User: The target is the HalOD1 output domain-containing protein from Salinigranum: MADSDRHAVDGEPRQYSRDTTSPCSHAIVSAVATHLDCSPLDLEPLYLRVDPDALDALVDRQTGDTRTLSVSFGFAGCTVDADRHRIHVARDADTTLPDH

The starting nanobody, with both chains numbered sequentially: DVQLVESGGGLVQPGGSLRLSCAASGRTFSRYGMGWFRQAPGKEREFVVAINPNGRTYDAVSLEGRFTISRDNAKNTVYLQINSLRPEDTAVYYCASAGRGIIRVVNGPEGYDYWGQGTLVTVSS

All structures and binding changes discussed here are a model's predictions, not experimental observations.

With this nanobody as the template, what does N52->F in CDR2 do?

Reply: The modelled interaction gets weaker. Binder N52 hydrogen-bonds to target S70 and D81 and rests against D81, whereas the mutant cannot be placed reliably. Phenylalanine has no polar group to make those bonds, and its ring is probably too bulky for the site.

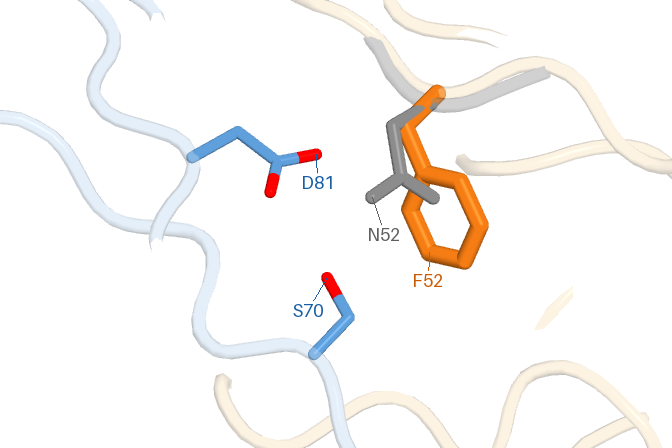
N52->F overlaid on the template's pose near target S70 and D81, with the old side chain gray, the new one orange and target residues blue. Each close-up shows one of several predicted models, with close polar atoms joined by dashes; the text follows the consensus of the predictions, so the two can differ.

User: What about R104->G in CDR3?

Reply: Computed binding goes down, and no dependable pose emerges. Binder R104 pairs backbone to backbone with target S70. Glycine could in principle do the same, so the contacts do not explain the result, though extra flexibility may unsettle the loop.

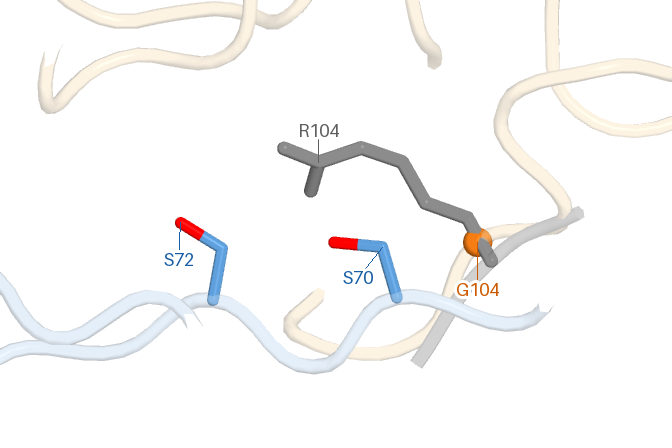
R104->G overlaid on the template's pose, with target S70 and S72.

User: And N54->M + N107->S, in CDR2 and CDR3?

Reply: The pair is predicted to be deleterious. In the template, N54 lies against target T79 and hydrogen-bonds to its backbone and to H88. Binder N107 rests on target R67 and T68, bonding to T66 and T68. The mutant's placement is uncertain, and either mutation could be responsible.

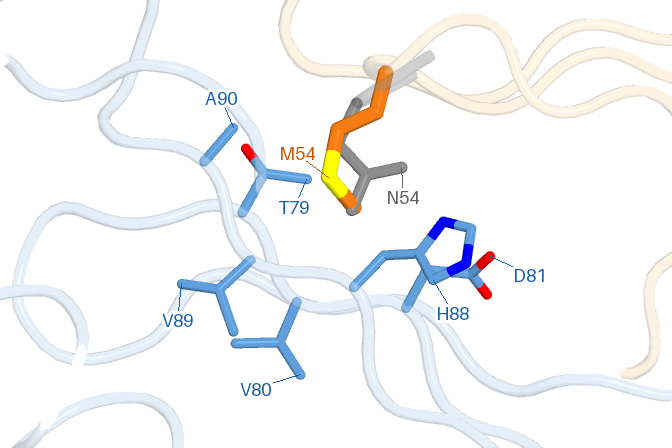
N54->M beside target T79, D81, H88 and A90.

User: How does V106->Y in CDR3 fare?

Reply: It is less likely to bind, by the model. Binder V106 pairs with the backbone of target T68 and nestles against T68 and S70. The tyrosine mutant has no clear binding mode. Valine favors an extended backbone and fits compactly, while a large ring may crowd this pairing.

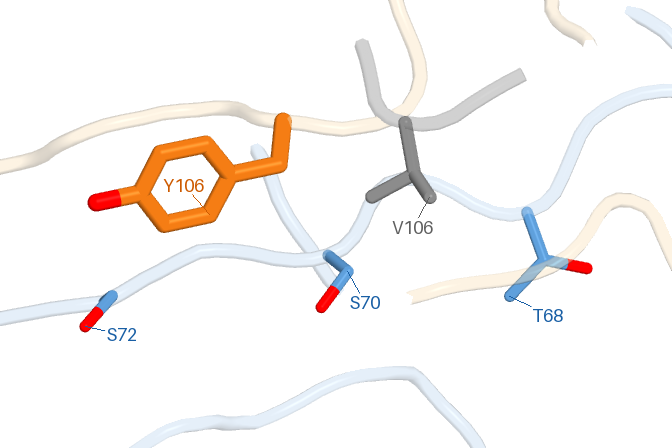
V106->Y beside target T68, S70 and S72.

User: What happens with R104->Q?

Reply: This is predicted to diminish binding, leaving the pose unresolved. Glutamine is less flexible in its backbone than glycine and could still pair with target S70, so flexibility cannot be the whole story. Arginine's length or charge may matter in a way its contacts do not reveal.

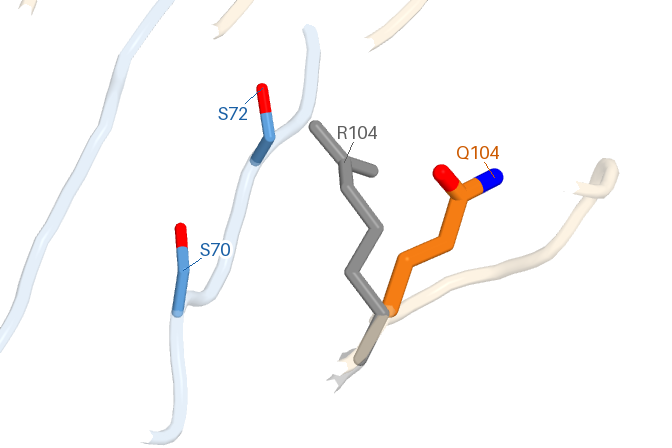
R104->Q superimposed on the template's pose, near target S70 and S72.

User: What about Y58->W + I103->P, in CDR2 and CDR3?

Reply: Computed binding drops, with no trustworthy placement. Binder Y58 leans on target T68 and hydrogen-bonds to S70 and D81, while binder I103 sits against target L58 and V71. Tryptophan lacks the hydroxyl, and proline could distort the stretch that pairs with the target's strand, but their effects cannot be separated here.

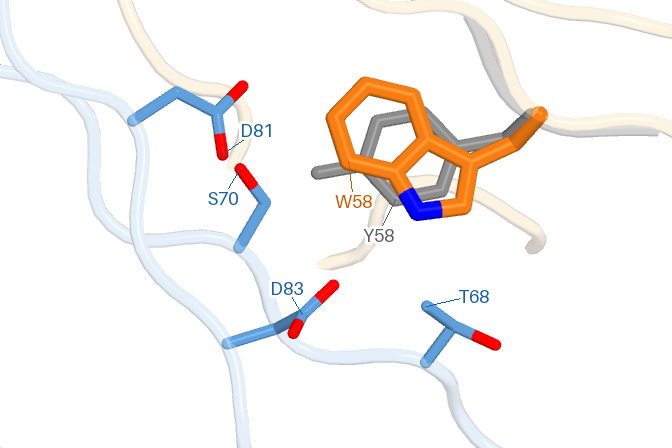
Y58->W overlaid on the template's pose, with target T68, S70, D81 and D83.

User: And Y58->K alone?

Reply: It is predicted to be neutral, so the template stays. Lysine rests on target S70, giving up tyrosine's hydrogen bonds and its contact with T68, and the pose shifts. Binder R56 loses its salt bridge to target D83, and I102 leaves target F73, but binder R104 and V106 gain backbone bonds to target S72 and S70, respectively. These changes seem to offset each other.

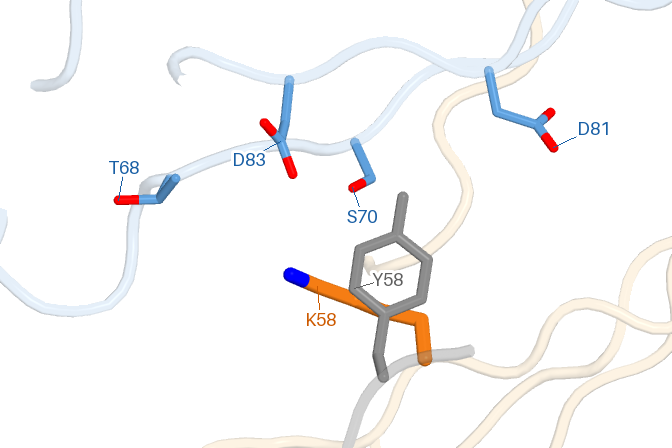
Y58->K among target T68, S70, D81 and D83.

User: What does R31->L in CDR1 do?

Reply: Computed binding stays about level, and the mutation is not kept. Binder R31 has no persistent contact, whereas leucine touches L97 and P98 in the target's tail. Binder R56 also settles against target R86. A nonpolar contact with a possibly mobile tail seems to add little.

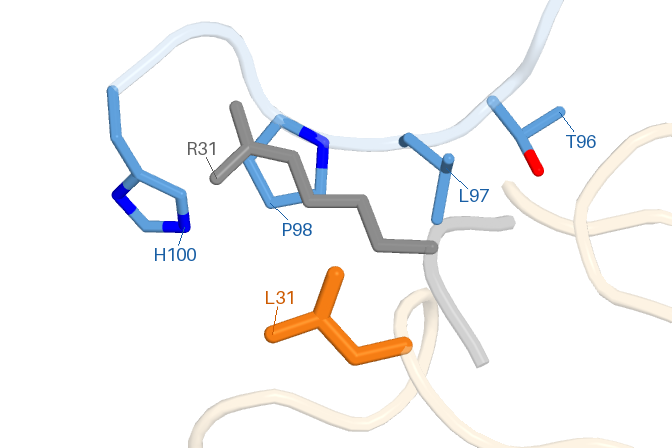
R31->L near target T96, L97, P98 and H100.

User: How about I103->N?

Reply: The modelled interaction weakens, and the model cannot settle on a pose. Binder I103 covers the hydrophobic target residues L58 and V71. A polar amide would shed water there with little in return, which suggests that this position needs a nonpolar side chain.

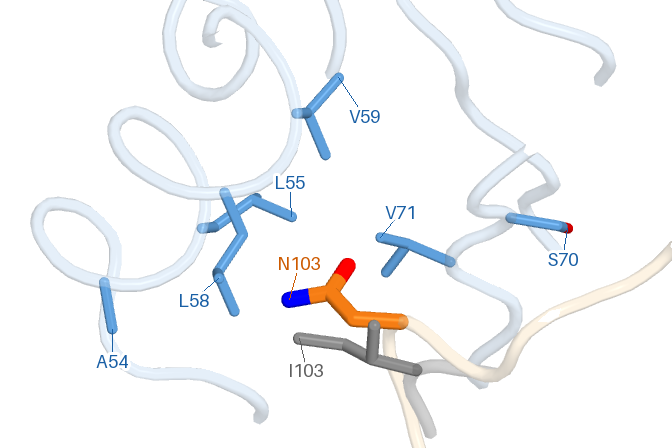
I103->N placed on the template's pose, with target L55, L58, V59 and V71.

User: And N107->P?

Reply: The mutant is less likely to bind, by the model, and its position is unclear. Binder N107 hydrogen-bonds to the backbones of target T66 and T68 and to the T68 side chain. Proline cannot donate a hydrogen bond and restricts the backbone, so it probably undoes this anchor.

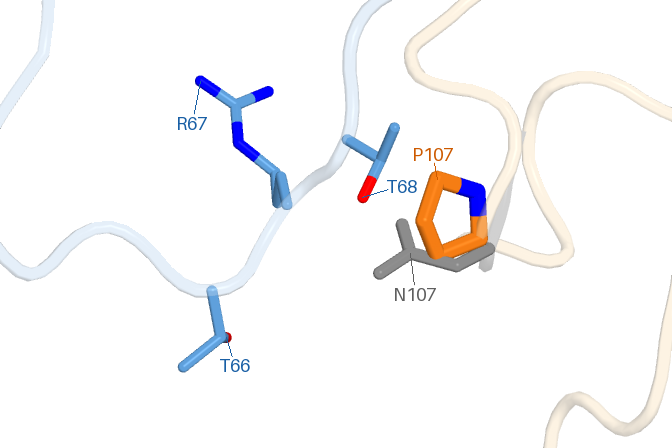
N107->P overlaid on the template's pose, beside target T66, R67 and T68.

User: What comes of R104->Y?

Reply: It is predicted to be deleterious, again without a reliable pose. Small, polar and aromatic replacements have now all scored below arginine. Its only steady contact in the template is the backbone pairing with target S70, so the preference remains unexplained.

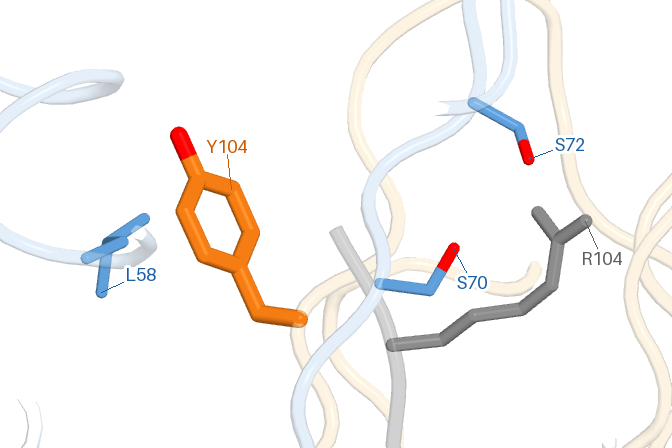
R104->Y with target L58, S70 and S72.

User: What about V105->K + N107->Y, both in CDR3?

Reply: Together they are predicted to diminish binding, and no convincing complex forms. Binder V105 lies against target L69, a nonpolar neighbor that would poorly suit a charge. Tyrosine may be too large to reproduce N107's bonds to target T66 and T68. Either or both could account for the loss.

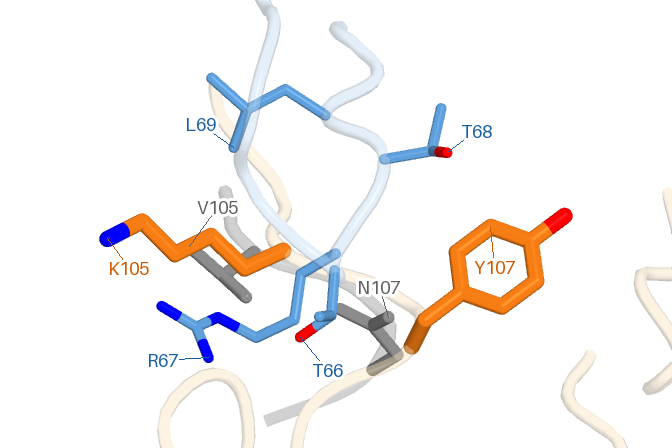
V105->K + N107->Y beside target T66, R67, T68 and L69.

User: How does I102->Q in CDR3 compare?

Reply: The modelled interaction is essentially unchanged, and the template stays. Binder I102 touches target V50 and F73 and pairs with the S72 backbone. Glutamine instead bonds to the backbone of target R49, and the pose shifts. Binder R104 and V106 gain backbone bonds to target S72 and S70, while V105 leaves target L69. As with Y58->K, an altered strand pairing appears to compensate.

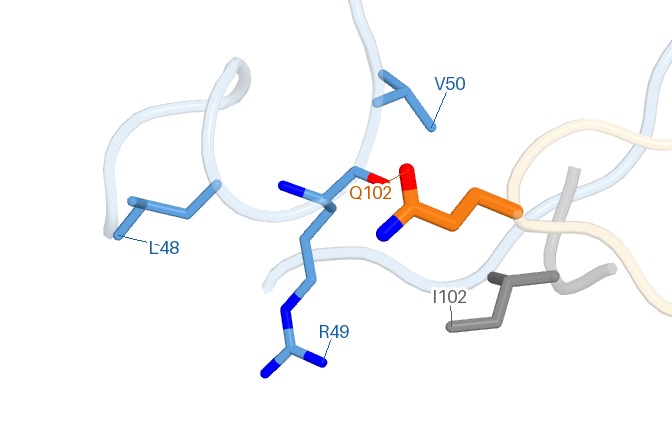
I102->Q near target L48, R49 and V50, with the old binder overlaid on the new pose.

User: And P53->F in CDR2?

Reply: Computed binding goes down, and the placement becomes uncertain. Binder P53 only grazes target S72 and T79, so lost contacts explain little. Proline may hold the CDR2 turn in shape, or there may be no room for a ring this large.

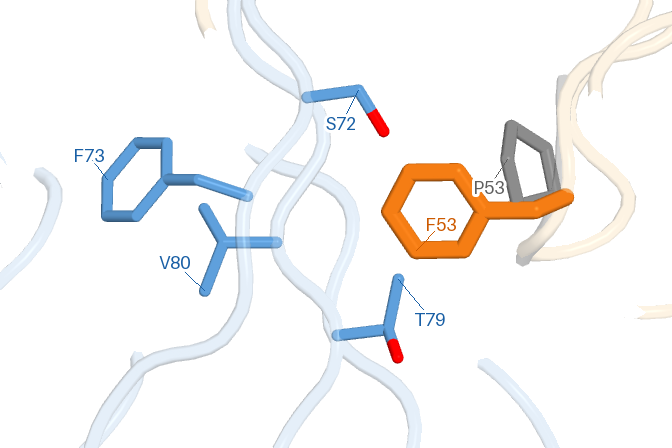
P53->F superimposed on the template's pose, with target S72, F73, T79 and V80.

User: What do N54->R + G55->D in CDR2 do?

Reply: The modelled interaction gets weaker, with no well-defined pose. Binder N54 bonds to target T79 and H88, and G55 just brushes H88. Arginine might fit that surface poorly, or replacing glycine might strain the turn. This mutant cannot distinguish the two.

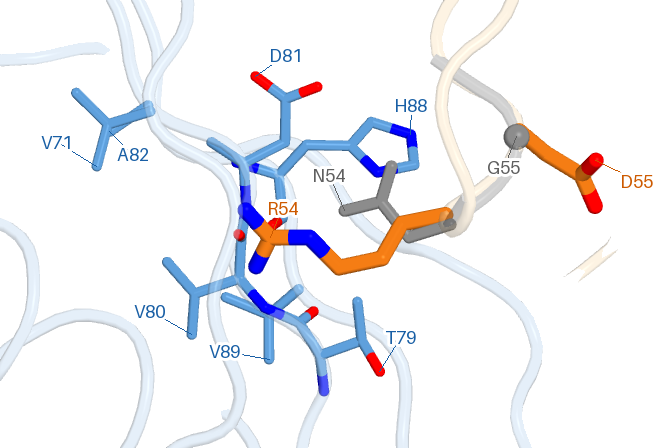
N54->R + G55->D overlaid on the template's pose, near target T79, D81 and H88.

User: What about N54->L?

Reply: It is predicted to boost binding and becomes the template. Leucine trades most of asparagine's hydrogen bonding for packing against target P13, T79, H88, V89 and A90, while its backbone bonds to H88. Binder Y58 switches its hydrogen bond from target D81 to D83, and V106 loses touch with target S70. This largely nonpolar patch seems to reward being covered by a branched hydrophobic side chain. Methionine and arginine came only with second mutations, so neither offers a clean comparison.

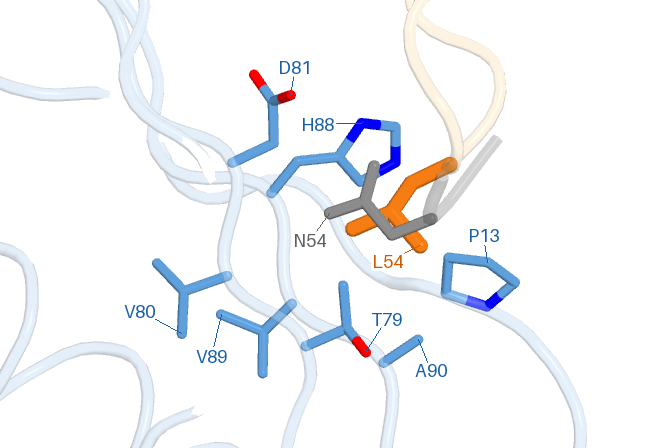
N54->L among target P13, T79, H88, V89 and A90.

User: On that template, what does N52->S do?

Reply: The modelled interaction gets much stronger, and this mutant is the new template. Serine keeps asparagine's hydrogen bond and close contact with target D81. The gains come next door: binder P53 now rests on D81, while L54 reaches target V80 and bonds to D81 through its backbone. A smaller polar residue probably lets CDR2 sit closer, which also fits the predicted loss with phenylalanine.

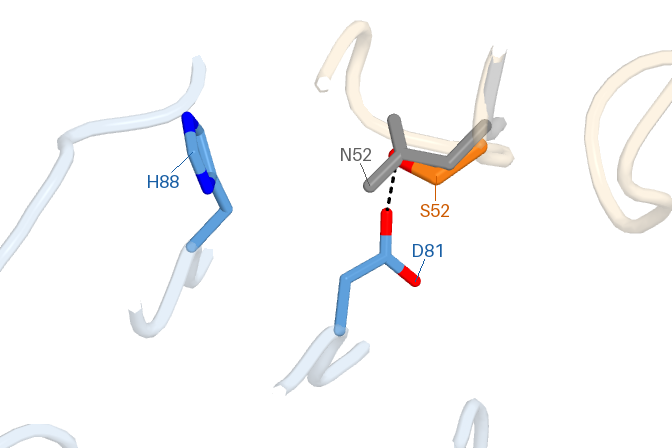
N52->S beside target D81 and H88.

User: And R56->Y + R100->G, in CDR2 and CDR3?

Reply: Computed binding goes up, and both are carried forward. Tyrosine gives up the salt bridge to target D83 but still lies against R86 and H88, plausibly helped by no longer placing a positive charge beside R86. Binder R100 has no lasting contact, whereas G100 hydrogen-bonds to target R6 through its backbone. Binder R31 also meets target A8 and Y58 bonds to target R86, though L54 leaves V80. Neither mutation can be credited alone.

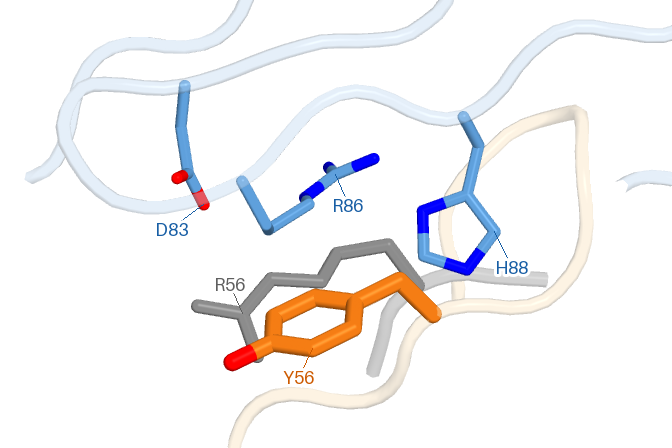
R56->Y with target D83, R86 and H88.

User: Which design comes out best overall?

Reply: The one carrying N52->S + N54->L + R56->Y + R100->G. It has a confidently modelled interface and is far more likely to bind than the starting nanobody, by the model.

Its sequence is: DVQLVESGGGLVQPGGSLRLSCAASGRTFSRYGMGWFRQAPGKEREFVVAISPLGYTYDAVSLEGRFTISRDNAKNTVYLQINSLRPEDTAVYYCASAGGGIIRVVNGPEGYDYWGQGTLVTVSS

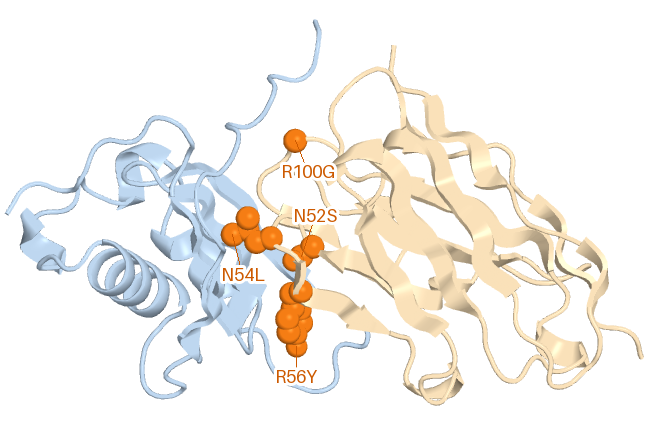
The whole final complex, with the target pale blue, the binder pale orange and side chains that differ from the start as orange spheres.

User: What does this target want from a binder?

Reply: The predictions favor an extended CDR3 whose backbone at 102, 104 and 106 pairs with target S72, S70 and T68. Along it they favor a hydrophobic residue at 103 against target L58, compact valine at 106, asparagine at 107 for target T66 and T68, and arginine at 104, for unclear reasons. Nonpolar V105 against target L69 looks suitable, though it is never varied alone.

In CDR2, they favor a small polar residue at 52 for target D81, proline at 53, and leucine at 54 over the patch around target P13, V89 and A90. Tyrosine at 56 beside target R86 and H88 is supported only together with glycine at 100. In the best design, binder G100, G101 and CDR1 also engage the target's N-terminal segment, including a salt bridge from binder R27 to target D3.

Binder positions 31, 58 and 102 each tolerate a different side chain, the latter two with a shifted pose. The predictions argue against large aromatic rings at 52, 53, 104 and 106, a polar residue at 103, proline at 107, and glycine or glutamine at 104.